User: The target is proteinase inhibitor I36 SMPI from Streptomycetaceae: MRTTTPATMLTAATLAAATVLLPTAAPAAGAAAVPRGTCGPGELCLWGKPDYRGARQTHELFRVEIQNCVPLPPGTDAQSLVNRLGRPVTTYQSDECEETGEFETYPGDGTWIPQSPHRVRAFKVWER

The starting nanobody, numbered sequentially, is: DVQLVESGGGLVQPGGSLRLSCAASGRTISDFNMGWFRQAPGKEREFVVAIVPDGTIYDAVSLEGRFTISRDNAKNTVYLQINSLRPEDTAVYYCASTPFTKPFTVRDPSYYEYWGQGTLVTVSS

The predicted pose of the binder on its target:
């Protein structure tokens, strides 16, 4: 008689606990490593977090009109970037590329900025 | 805090090949942007090739792919393979580096913090 169903409940509980281990879905963020294959030739790559981490967006040279303000998608910004466009790029804190806020110009092809001095909301690509 | 020593330079014939080595000490090269530059007599130092920790490689288009960089993290060494050597490749070749955590422009020598002493490559018949 010891219907001690408890055993049944115990087993269920233990299994649930084991599944929690999946966790380690816990991000490897703590072991943040150098991103691999992150920015291709002819691209401007922008990341939402410093050190090339977080949500990444790419902008291709042939899709960007020279000297035009290109705002990032609404609700996004960037804190690190790689310029592989082969053109100089100015990044702006202003989403309208206004120079009343912070901005910085980076040389083309092969410029790596692990910590932008401002949150990037827009950019311009120059011919130069 | 990083020291770089190039080796493997010497006299080679046109059309030949040569591999230069850059042995690093003090810190592991896996955390550094590594580049090769060269300086011919009477000319400014010019970019040859570089490798970024993520494996991205940059080269000088004018060198027509004759220069290849590779990295051996276990030996803490970077290599420059030079193929189809020409007399105009005669130069002192320098290994250079800067931490991946710092901003840098790959082709601009002013962004590289650490430099080797250079190794001379002479291409003549």

Advisor: The structures and binding effects discussed here may be plausible, but all are computed rather than measured.

User: What does V106Y do in the binder's CDR3?

Advisor: It is predicted to weaken binding. Val106 rests against target Gly110, and their backbones share a hydrogen bond. Tyrosine touches target Asp109 and Gly110 but loses that bond, perhaps because its bulky ring pushes the backbones apart.

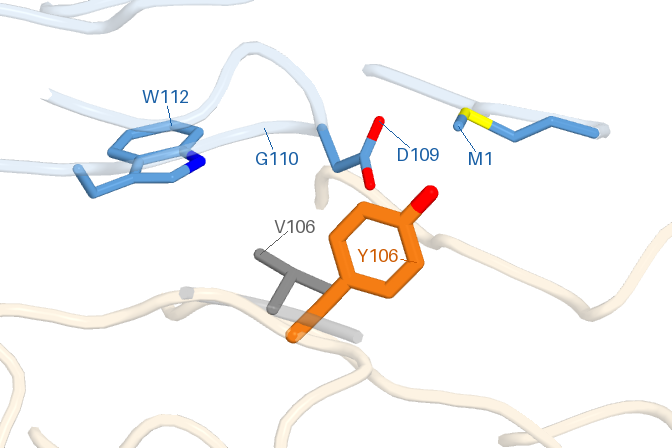
V106Y near target Asp109, Gly110 and Trp112, with the old side chain gray, the new one orange and target residues blue. Throughout, dashed lines are the polar contacts of just the one model drawn; the discussion ignores those that don't recur across predictions.

User: What about T56M in CDR2 with F100I in CDR3?

Advisor: This candidate ranks far lower. Phe100 lies against target Val34, Tyr52 and Trp112, whereas isoleucine only grazes Arg36 and Pro114. Binder position 56 makes little contact either way. Losing aromatic packing probably hurts in this pose, although the substitutions are not separated.

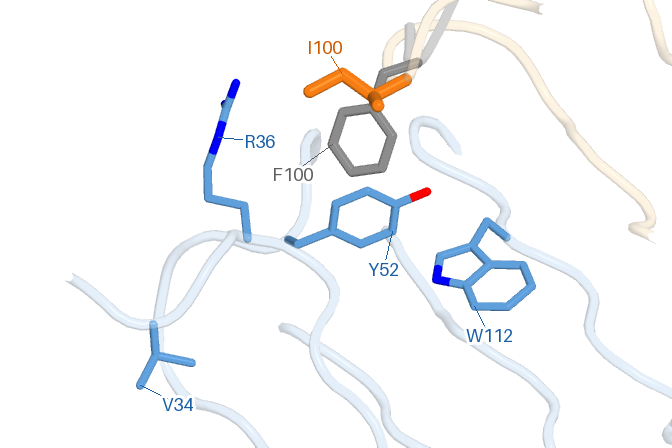
F100I with target Val34, Arg36, Tyr52 and Trp112.

User: And T56V with T105Q?

Advisor: The pair brings a large predicted loss. In the parent sequence, Thr105 in CDR3 hydrogen-bonds to target Thr111, while Thr56 just brushes the target. The candidate cannot be placed reliably, so its contacts offer no explanation.

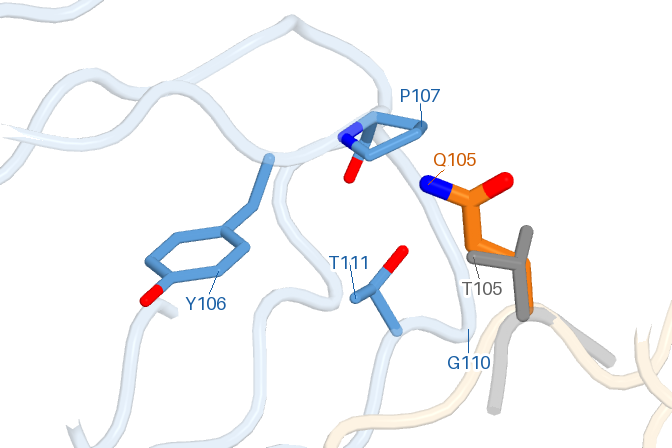
T105Q laid onto the parent sequence's pose, near target Pro107, Gly110 and Thr111.

User: How do P53L and G55E fare in CDR2?

Advisor: They are predicted to strengthen binding, and both enter the parent sequence. Pro53 touches target Val34, while the longer Leu53 reaches Pro35 and Tyr52. Binder Glu55, like the glycine, has no stable partner, and Phe100 loses its packing. Leucine's hydrophobic contacts may explain the gain, but neither substitution is tested alone.

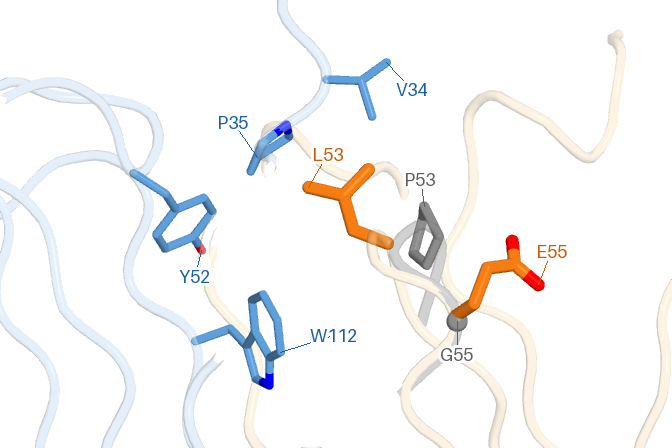
P53L and G55E with target Val34, Pro35 and Tyr52.

User: What happens with T56I and Y58N in the same loop?

Advisor: This candidate ranks higher and becomes the parent sequence. Tyr58 gives up contacts with target Arg84 and Gly110 and a hydrogen bond to Trp112, and neither new residue holds a contact. However, the pose shifts: binder Glu55 forms a salt bridge with target Arg84, Leu53 reaches target Gly37, and Ile57 replaces Asp54 against target Trp112. The benefit therefore seems indirect, arising from better placement of neighbors.

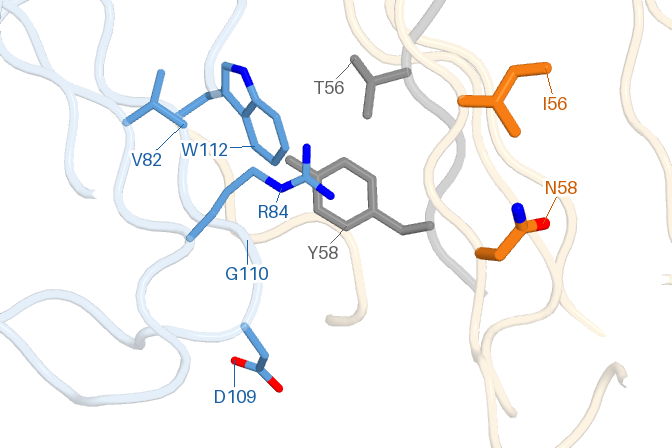
T56I and Y58N with target Arg84, Gly110 and Trp112.

User: What does L53V do?

Advisor: It underperforms in silico. Leu53 spans target Gly37 and Tyr52, but valine settles against Arg36, as does binder Phe100. The shorter, beta-branched side chain probably cannot reach the tyrosine ring, and leucine stays.

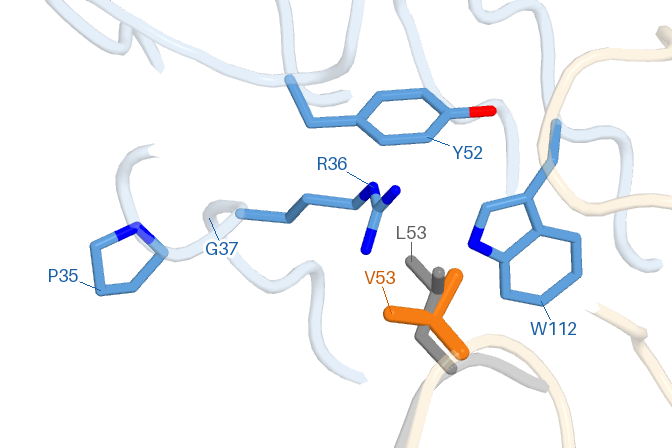
L53V with target Arg36, Gly37 and Tyr52.

User: And R107G in CDR3?

Advisor: Predicted binding is about the same, so the parent sequence stands. Arg107's hydrogen bond to the target Asp109 backbone disappears, along with Leu53's contact with target Gly37. A new salt bridge between binder Asp59 and target Arg84 may compensate.

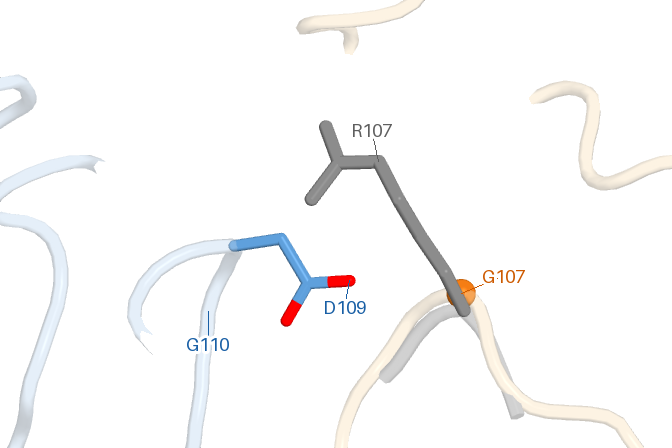
R107G with target Asp109 and Gly110.

User: How about D54I with P103Y?

Advisor: This candidate is predicted to bind much more weakly. Binder position 54 touches target Pro35 either way. Pro103 in CDR3 fits against target Ile113 and Pro114, while tyrosine leaves Pro114 and meets target Tyr106, Thr111 and Ile113. Compact, rigid proline may suit this spot better, though D54I could also contribute.

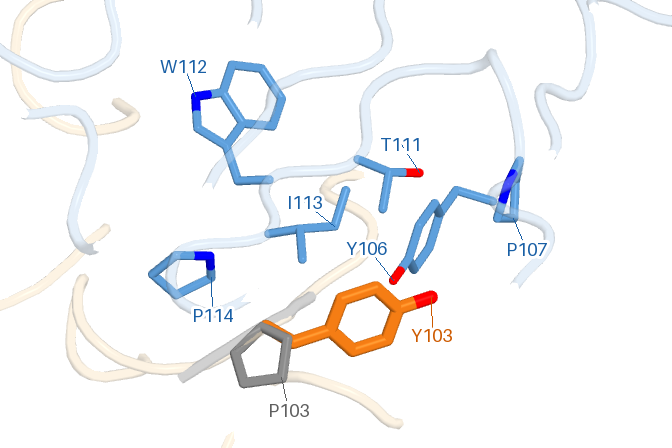
P103Y with target Tyr106, Thr111, Ile113 and Pro114.

User: What comes of L53F with F100L?

Advisor: The ranking hardly moves, and neither is kept. Phe53 retains leucine's contacts with target Gly37 and Tyr52 and adds Arg36 and Trp112. Binder position 100 loses only a glancing touch on target Pro114. A broader contact patch does not guarantee a predicted gain.

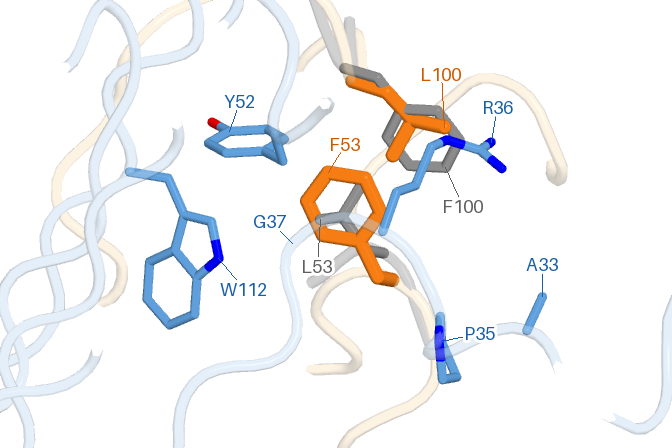
L53F and F100L with target Arg36, Gly37, Tyr52 and Trp112.

User: And S30R in CDR1 with L53R?

Advisor: Together they rank far lower. Binder position 30 has no lasting contact before or after. Arg53 keeps target Tyr52 and hydrogen-bonds to the Arg36 backbone, but loses Gly37. Placing a positive charge beside a target arginine may be costly, although S30R cannot be excluded as a cause.

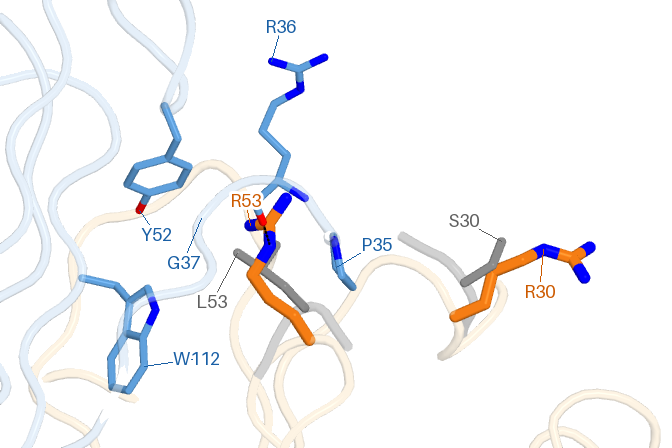
S30R and L53R with target Arg36, Gly37 and Tyr52.

User: What does R107M change?

Advisor: It performs about equally in silico and is not adopted. Methionine cannot donate arginine's side-chain hydrogen bond and only skims target Asp109, while binder Asp59 again pairs with target Arg84. As with glycine, the lost bond appears dispensable.

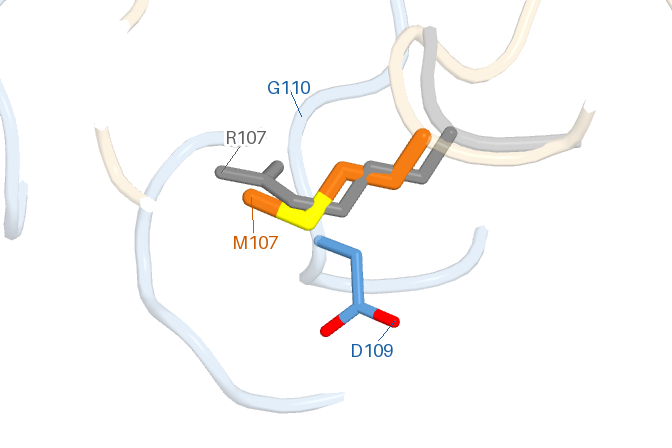
R107M with target Asp109 and Gly110.

User: What if F100L and R107G are combined?

Advisor: Predicted binding is essentially unchanged, leaving the parent sequence in place. Binder position 100 grazes target Pro114 with either side chain, so there seems little to lose there. The bond to target Asp109 and Leu53's contact with target Gly37 vanish, as with R107G alone.

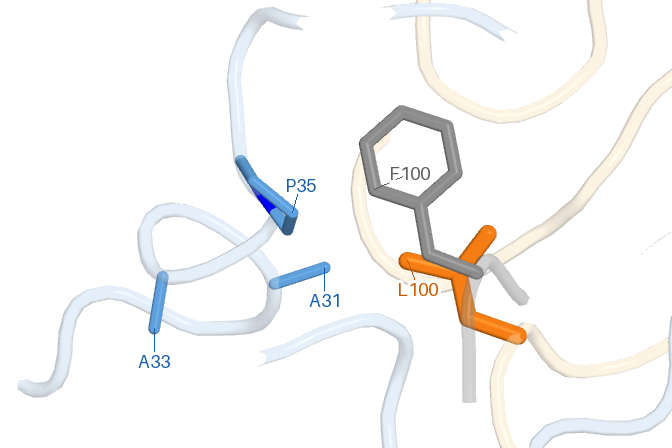
F100L with target Ala31, Ala33 and Pro35.

User: How does L53I with I57S do?

Advisor: It is predicted to weaken binding greatly. Ile53 loses hold of target Gly37 and Tyr52, and Ser57 touches target Thr38 instead of Trp112. Binder Glu55 also loses its salt bridge. Beta-branching at 53 and a small polar residue at 57 could each unsettle CDR2's hydrophobic packing.

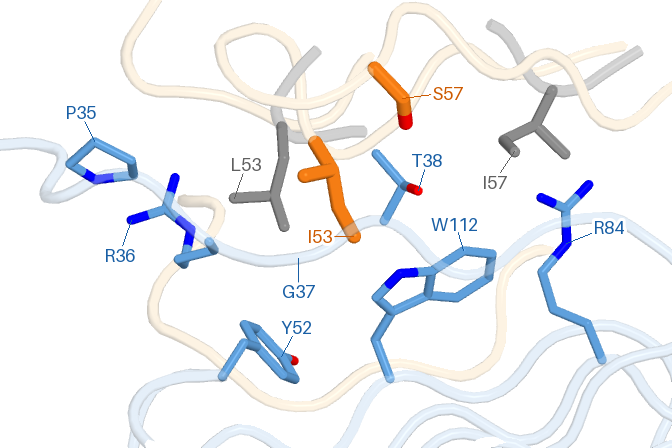
L53I and I57S with target Gly37, Thr38, Tyr52, Arg84 and Trp112.

User: What about T98I in CDR3?

Advisor: It outperforms the parent sequence in silico and is carried forward. Neither threonine nor isoleucine consistently touches the target, so the contacts do not explain the gain.

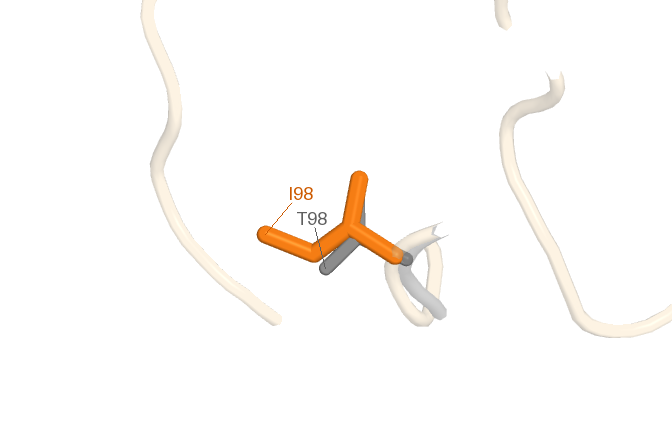
T98I, with no target residue close enough to be drawn.

User: And E55V with T105Y?

Advisor: The result is a predicted loss. Uncharged Val55 cannot keep the salt bridge to target Arg84. Tyr105 trades threonine's hydrogen bond with target Thr111 for one with Asp109 and leans on Pro107, while binder Arg107 gains a salt bridge to Asp109. These additions apparently fail to replace what is lost.

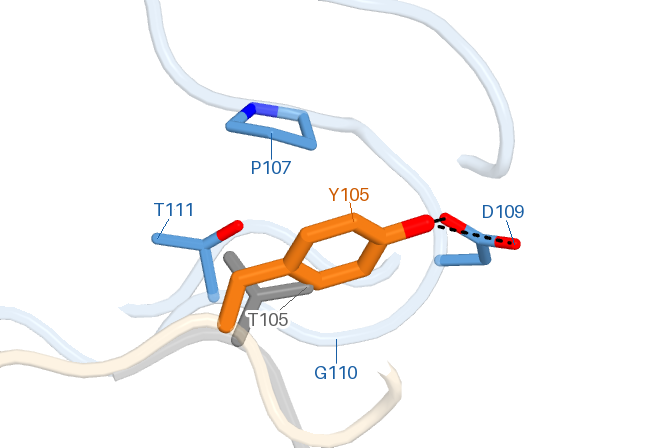
T105Y with target Pro107, Asp109 and Thr111.

User: How do K102L and F104T fare in CDR3?

Advisor: They rank far lower. Binder position 102 stays at the fringe of target Trp112 and Pro114. Thr104 keeps the backbone hydrogen bond to target Trp112 but lacks phenylalanine's packing against it. Binder Leu53 and Pro103 also lose target Gly37 and Ile113, respectively. The missing ring is a likely cause, though it is not isolated.

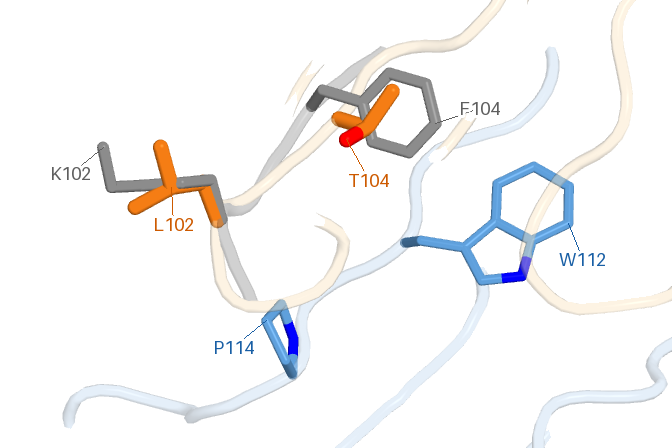
K102L and F104T with target Trp112 and Pro114.

User: Which candidate is best overall, and what does this target want from a binder?

Advisor: The best carries P53L, G55E, T56I, Y58N and T98I, and is predicted to bind far more tightly than the start, with a confidently modelled interface.

Its sequence is: DVQLVESGGGLVQPGGSLRLSCAASGRTISDFNMGWFRQAPGKEREFVVAIVLDEIINDAVSLEGRFTISRDNAKNTVYLQINSLRPEDTAVYYCASIPFTKPFTVRDPSYYEYWGQGTLVTVSS

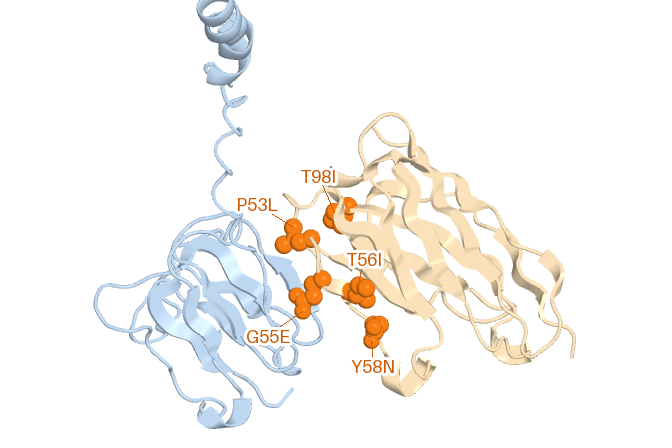
The final complex, with the target pale blue, the binder pale orange and side chains that differ from the start as orange spheres.

The predictions favor a CDR3 that pairs with the target strand from Gly110 to Ile113. Binder Phe104 and Val106 form backbone hydrogen bonds with target Trp112 and Gly110, Thr105 bonds to target Thr111, and Pro103 sits against target Ile113 and Pro114. This suggests keeping proline at 103, an aromatic ring at 104, a small hydroxyl-bearing residue at 105 and a compact hydrophobic one at 106.

In CDR2, they favor hydrophobic Val52 and Ile57 against target Trp112, an acidic residue at 55 facing target Arg84, and a nonpolar side chain at 53 that reaches target Tyr52, as leucine does. Binder Ile98 is favored without direct contact, while positions 100 and 107 tolerate the substitutions tried in the shifted pose.

They argue against valine at binder position 53 and tyrosine at 106. Less certainly, because the evidence comes from paired substitutions, they also disfavor arginine or isoleucine at 53, serine at 57, larger residues at 103 or 105, and removing the charge at 55 or the ring at 104.